# Reading a nanobody interface with acyl carrier protein

A tryptophan, the only one in this acyl carrier protein from Nostoc, sits on a helix at the site facing the nanobody. Around it lie other aromatic side chains, several acidic ones and a stretch of loop.

Target sequence: MELENLQIDSTLKISEVLKTKVTVAEIQAWLISYLASALEIASDEIDVTLPLHSYGLDSSAAVSLTGDLGDFLECQLEPDLLIDYPTIEALAQHLGDIEEITL

Starting nanobody: QLQLVETGGGLVKPGGSLRLSCVVSGFPIFALALAWVRQAPGKELEWVSTILAFAGTTYYEDSVRGRFTISTDNAKNTLYLQMSSLKPEDTAVYYCARVGALNGRYVLRSGPWGQGTQVTVSS

Modelled complex:
Amino acid sequence: MELENLQIDSTLKISEVLKTKVTVAEIQAWLISYLASALEIASDEIDVTLPLHSYGLDSSAAVSLTGDLGDFLECQLEPDLLIDYPTIEALAQHLGDIEEITL
Amino acid sequence: QLQLVETGGGLVKPGGSLRLSCVVSGFPIFALALAWVRQAPGKELEWVSTILAFAGTTYYEDSVRGRFTISTDNAKNTLYLQMSSLKPEDTAVYYCARVGALNGRYVLRSGPWGQGTQVTVSS
């Protein structure tokens, strides 16, 4: 699409203006909001230190979470990431560390 | 599939107000970062404001800070831009757009794009 090609140039200019880094806290907020919606509970009922499987999340929801998280972070996230980082806290910290190192 | 549709533009006198809406389809707004951008005649796209809907964090371009307010309504899956104290230099087509996180920085995604909504501020 010709319009999308023009927007790519504008996208680069906008990203340079913003210059705001993604933080561990923002990744954690994303995960809390996503899980709370998937479970249909309030965000303040989410304990970031509990394993995700303890909330009864089925495997299709877990795959959707990693897919949507990867889309937000502009990266491919391995499905087995939740084995190594099974809590919101651990996962957000891990992803925040990767983003800081990529420079 | 994600779609964004802008409405609420119009003709308004300097000092007036408008509220723009961006209806989001195909993905829940609470898990998005979204921006308003604008393009004046003969000019390049200009970033206006960003909201991290999942955190409630907002950012504004200097010339609109204090005059514009970005917000969301999760129940309606809709992004808003409340504009006040409008000036002739605010005249543009306004678009809403996705924001992503590339290499640890927030960036405007390349799409999807709507047709935008025209705002004209004139005496």
């Amino acid at each position: 699409m010709e319009l999308e090609n023009l927007q790519i140039d504008s996208t680069l200019k906008i990203s340079e203006v913003l210059k705001t880094k993604v933080t561990v806290a923002e990744i954690q907020a994303w995960l809390i909001s996503y899980l709370a919606s998937a479970l249909e509970i309030a965000s303040d009922e989410i304990d970031v230190t509990l394993p995700l499987h303890s909330y009864g999340l089925d495997s299709s929801a877990a795959v959707s979470l990693t897919g949507d998280l990867g889309d937000f972070l502009e990266c491919q996230l391995e499905p087995d990431l939740l084995i190594d980082y099974p809590t919101i806290e651990a996962l957000a910290q891990h992803l925040g560390d990767i983003e800081e190192i990529t420079l | 599939q994600l779609q964004l549709v802008e409405t609420g533009g119009g003709l308004v006198k300097p000092g007036g107000s408008l509220r723009l809406s961006c209806v989001v389809s195909g993905f829940p707004i609470f898990a998005l970062a979204l921006a308003w951008v604008r393009q004046a005649p003969g000019k390049e796209l200009e970033w206006v404001s960003t909201i991290l809907a999942f955190a409630g964090t907002t950012y504004y371009e200097d010339s609109v800070r204090g005059r514009f307010t970005i917000s969301t309504d999760n129940a309606k899956n809709t992004l808003y831009l409340q504009m006040s104290s409008l000036k002739p230099e605010d005249t543009a087509v306004y678009y809403c757009a996705r924001v992503g996180a590339l290499n640890g920085r927030y960036v405007l995604r390349s799409g999807p794009w709507g047709q935008g909504t025209q705002v004209t501020v004139s005496s």

Each step makes one substitution in the reference, the best binder so far. All structures and outcomes come from computer prediction, and none has been measured in an experiment. Residues are numbered sequentially along each chain, not by an antibody scheme, and CDR1 to CDR3 are the binder's recognition loops.

## Step 1: A33R

Binder A33, in CDR1, only grazes target F72. What happens if it becomes arginine?

Prediction: The modelled interface deteriorates sharply, and no reliable binding arrangement emerges. There may be too little room for a long, charged side chain.

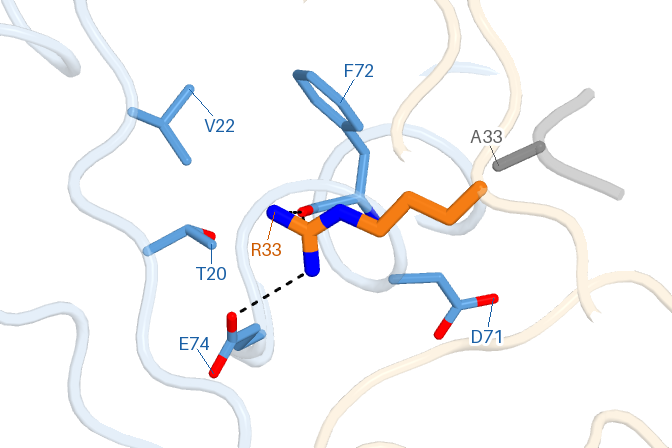
A33R near target T20, V22, D71, F72 and E74, with the old side chain gray, the new one orange and target residues blue. Dashes in these pictures mark polar contacts in a single prediction; only those that persist from model to model count as bonds in the text.

## Step 2: R105Y

In CDR3, R105 makes marginal contact with target T20 and V22. How does tyrosine compare?

Prediction: R105Y is expected to enhance affinity and enters the reference. The binder shifts, and Y105 rests against target T20 and K21. A flat ring probably covers this loop better than flexible arginine, while removing a positive charge near the lysine.

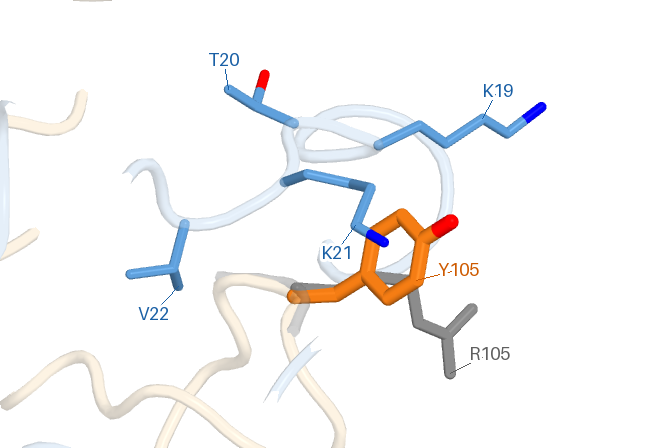
R105Y beside target K19, T20, K21 and V22.

## Step 3: L102I

CDR3's L102 lies against target E74. Does switching to its isomer, isoleucine, matter?

Prediction: The modelled interaction gets weaker. I102 still meets E74, so the contacts do not explain the difference.

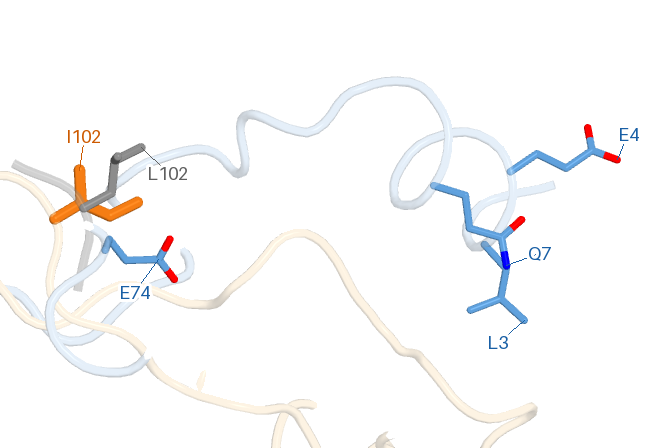
L102I with target L3, E4, Q7 and E74.

## Step 4: G100R

G100, in CDR3, brushes target F72 and E74. How does arginine fare here?

Prediction: This variant is expected to be a much weaker binder. R100 forms salt bridges with target D71 and E74, but binder R109 loses its salt bridge and hydrogen bond to D71. The two arginines may compete for one acidic patch.

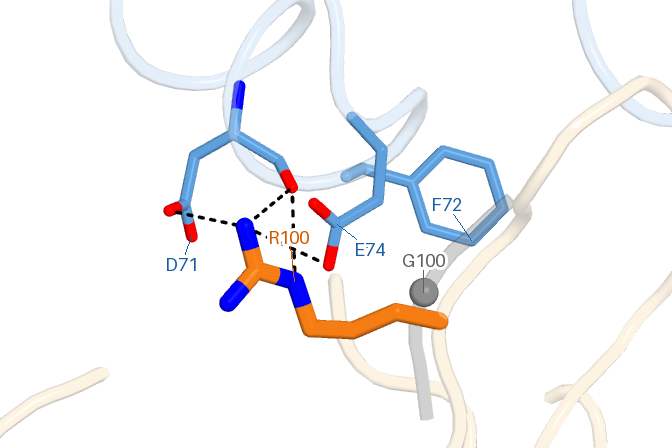
G100R next to target D71, F72 and E74.

## Step 5: Y106S

CDR3's Y106 touches target T20, V22, E26 and F72, hydrogen-bonds to E26, and pairs its backbone with that of T20. What follows from serine, a smaller hydroxyl-bearing residue?

Prediction: Serine is predicted to diminish binding greatly. The binder cannot be placed with confidence, which suggests that a hydroxyl on a short side chain cannot stand in for the ring.

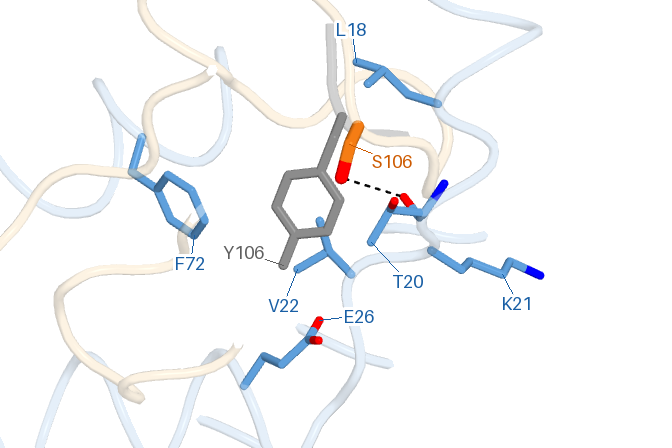
Y106S among target L18, T20, K21, V22, E26 and F72.

## Step 6: Y106E

Binder Y106 spans the gap between target T20 and E26. What does glutamate do in its place?

Prediction: The modelled interface deteriorates severely. E106 keeps contact with T20 but brings its negative charge close to target E26. Repulsion likely compounds the loss of the ring.

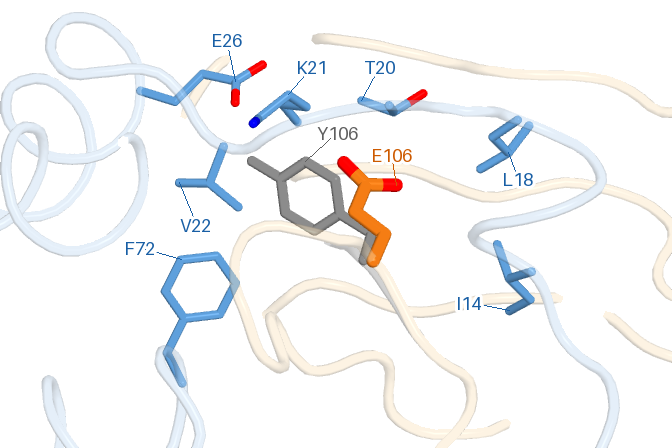
Y106E with target residues including T20, V22, E26 and F72.

## Step 7: A31L

A31, in CDR1, touches target W30 and hydrogen-bonds to it through the binder's backbone. What is the effect of the larger leucine?

Prediction: The modelled interface improves, and A31L is carried forward. In a shifted pose, L31 keeps both W30 interactions and also reaches target S33 and Y34. It seems to cover helix surface that alanine leaves open.

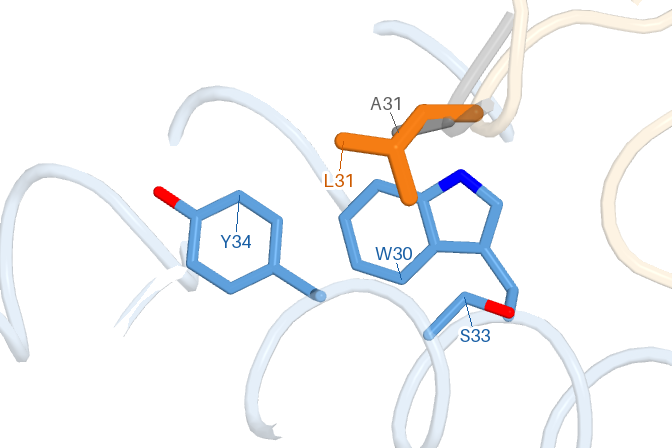
A31L against target W30, S33 and Y34.

## Step 8: F54Y

CDR2's F54 nestles among target E26, A29, W30 and F72. What does tyrosine's extra hydroxyl change?

Prediction: It is expected to reduce affinity substantially. Y54 keeps the other partners but loses E26, while binder F27 and L45 part from target D68 and L12, respectively. This largely nonpolar niche may accommodate a hydroxyl poorly.

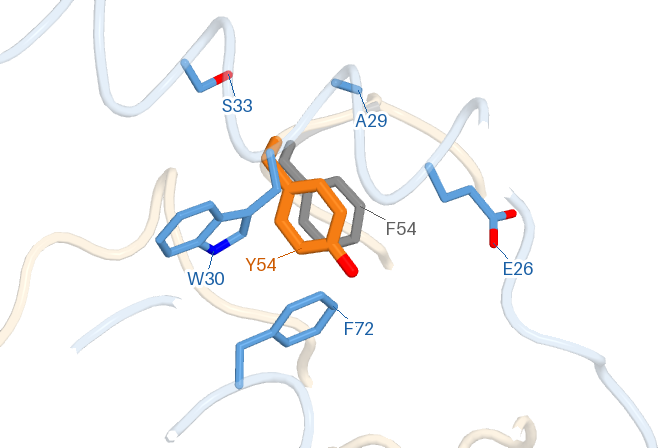
F54Y amid target E26, A29, W30, S33 and F72.

## Step 9: Y106K

Binder Y106 now touches target K21 as well as T20, V22, F72 and the acidic E26. How does a positively charged lysine perform?

Prediction: The modelled interaction gets far weaker. The binder moves, K106 lies against target S15, and binder Y105 takes up E26 instead. Binder A101 also loses target F72 and L73. Opposite charge alone apparently cannot replace the ring's packing.

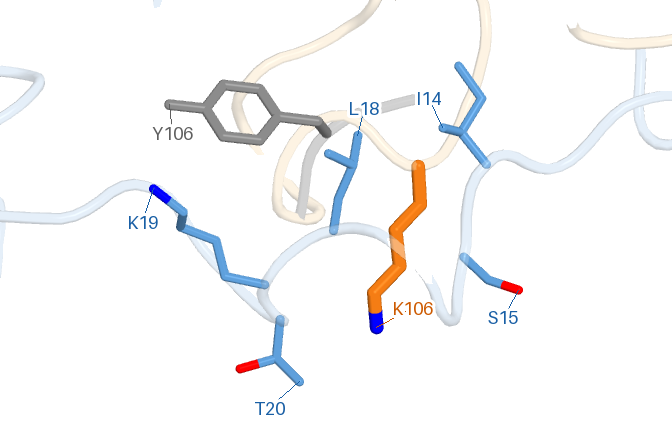
Y106K near target I14, S15, L18, K19 and T20, with the old binder laid onto the new pose.

## Step 10: S110K

S110, in CDR3, has only a glancing contact with target L6. What if it becomes lysine?

Prediction: S110K is predicted to diminish binding. K110 scarcely reaches target E4. Binder W113 loses target L6, while F54 gains a backbone hydrogen bond to target S33, a mixed picture with no clear cause.

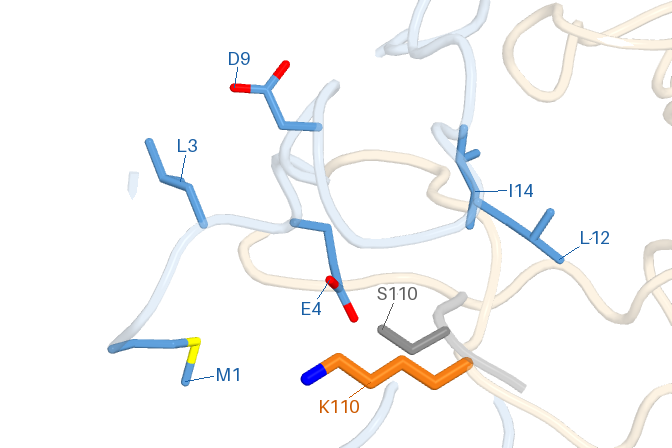
S110K with target M1, L3, E4, D9, L12 and I14.

## Step 11: G104S

CDR3's G104 pairs backbone to backbone with target V22. What comes of adding serine's side chain?

Prediction: A weaker binder is expected. S104 keeps the V22 bond and adds hydrogen bonds to target E99, but the pose changes and binder L45 and W113 lose target L12 and L6. Glycine may allow a loop shape that better suits the whole interface.

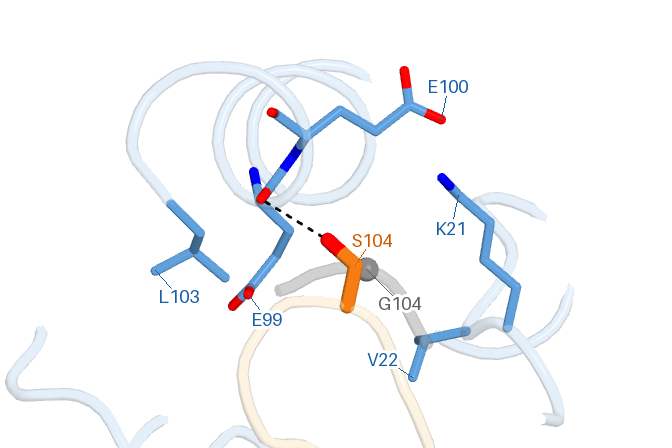
G104S near target K21, V22, E99, E100 and L103.

## Step 12: G100R

With A31L in the reference, binder G100 still only skims target F72 and E74. How does arginine do in this setting?

Prediction: The modelled interface deteriorates, though less steeply than in step 4. The binder repositions, R100 pairs with target D71 and E74, and binder R109 again gives up D71, consistent with competition.

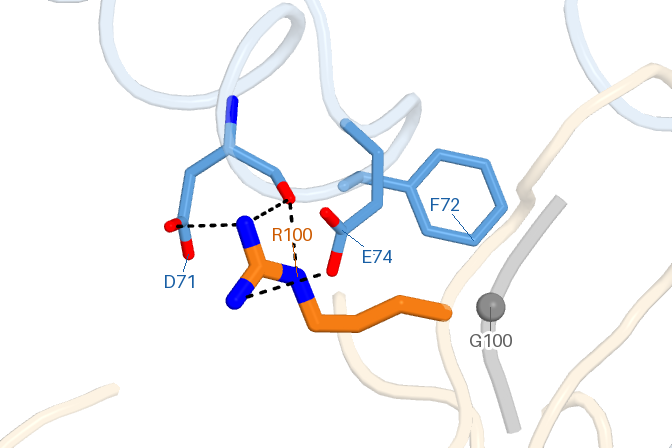
G100R alongside target D71, F72 and E74.

## Step 13: F54L

The ring of binder F54 contacts target E26, A29, W30 and F72. What happens with leucine, another hydrophobic residue?

Prediction: F54L is expected to reduce affinity drastically, and the complex has no dependable predicted structure. Together with F54Y, this suggests a need for both the size and the nonpolar edge of a phenyl ring.

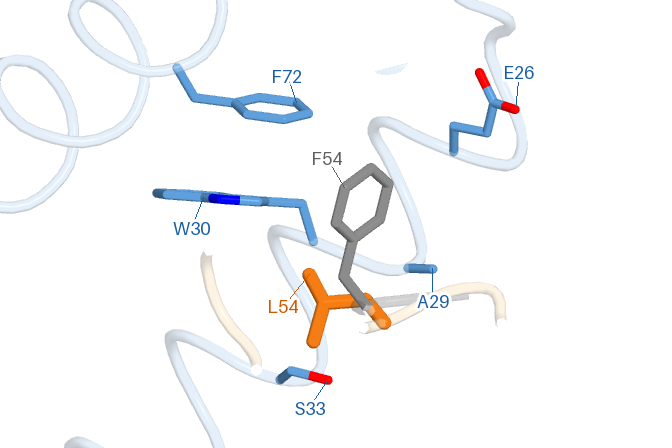
F54L with target E26, A29, W30, S33 and F72.

## Step 14: L31Y

Binder L31 lies across target W30, S33 and Y34. How does tyrosine fare beside these residues?

Prediction: The modelled interaction gets much weaker. Y31 retains the same partners, so local contacts leave the drop unexplained. Binder Y106 and W113 lose target K21 and L6, perhaps because the bulkier ring alters the overall fit.

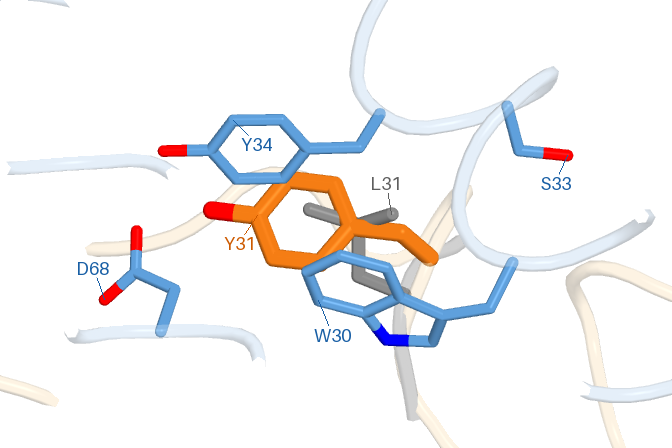
L31Y beside target W30, S33, Y34 and D68.

## Step 15: Y106F

Binder Y106 hydrogen-bonds to target E26 and to the T20 backbone. What does removing just its hydroxyl do?

Prediction: Phenylalanine is predicted to diminish binding, though less than serine, glutamate or lysine. F106 contacts target L18, T20, V22, E26 and F72, but both hydrogen bonds are gone. Ring and hydroxyl each appear to contribute.

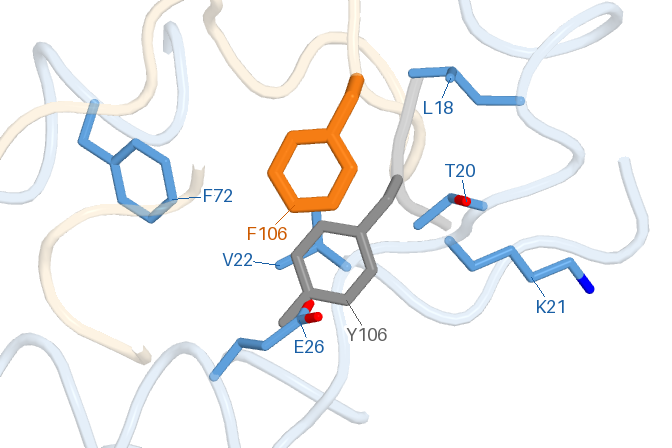
Y106F among target L18, T20, K21, V22, E26 and F72.

## Step 16: A101V

A101, in CDR3, touches target L73 and shares a backbone hydrogen bond with target F72. What does valine change?

Prediction: The modelled interaction gets stronger, and A101V joins the reference. V101 contacts target V22 and L73, and its backbone now bonds to target E74. The added nonpolar packing plausibly outweighs losses elsewhere, including binder R98's salt bridge to target D71.

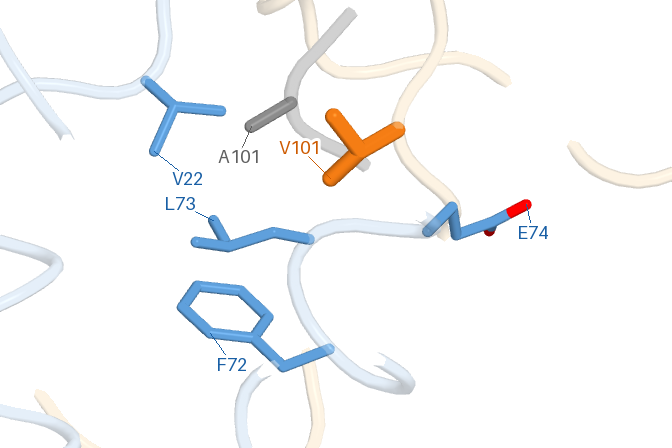
A101V with target V22, F72, L73 and E74.

## Step 17: A55G

CDR2's A55 is only just in reach of target A29. Does trimming it to glycine make a difference?

Prediction: The variant is expected to be a far weaker binder. G55 still grazes A29, and contacts even appear elsewhere, so they offer no explanation. Glycine may loosen the loop that holds binder F54.

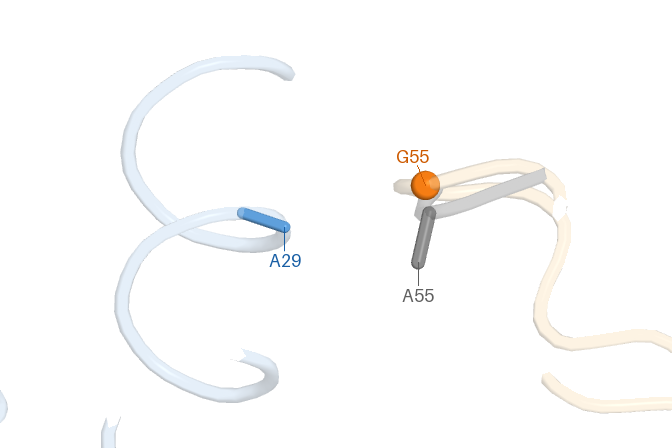
A55G near target A29.

## Step 18: L52N

L52, in CDR2, leans on target E26. How does the polar asparagine compare?

Prediction: The modelled interface deteriorates markedly. N52 trades that packing for a hydrogen bond to E26, which may not repay the cost of drawing polar groups out of water.

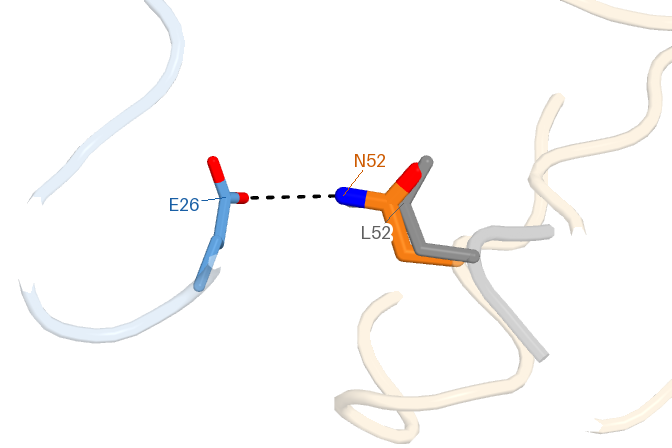
L52N beside target E26.

## What this target wants from a binder

The best design combines R105Y, A31L and A101V. Its interface is modelled with confidence, and it is expected to be a much stronger binder than the start.

Final sequence: QLQLVETGGGLVKPGGSLRLSCVVSGFPIFLLALAWVRQAPGKELEWVSTILAFAGTTYYEDSVRGRFTISTDNAKNTLYLQMSSLKPEDTAVYYCARVGVLNGYYVLRSGPWGQGTQVTVSS

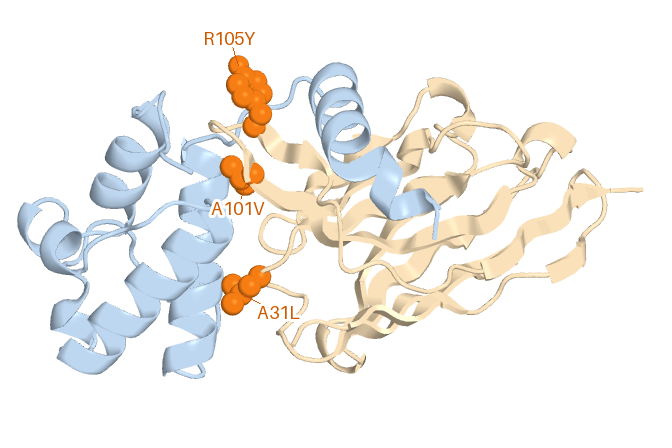
The final complex, with the target pale blue, the binder pale orange and side chains that differ from the start as orange spheres.

The predictions favor two aromatic anchors on the binder: phenylalanine at 54, against target A29, W30 and F72, and tyrosine at 106, linking the target's T20 loop to E26. Around them, they favor leucine at 31 on the W30 helix, leucine at 52 against E26, valine at 101 between V22 and L73, and tyrosine at 105 along T20 and K21.

They also favor keeping binder A33, A55, G100, L102, G104 and S110. Changes to avoid include tyrosine at 31 or 54, loss of either anchor's ring, and added charge at 33, 100, 106 or 110. Although this site has several acidic residues, well-sized packing side chains serve it better in these models than extra salt bridges do.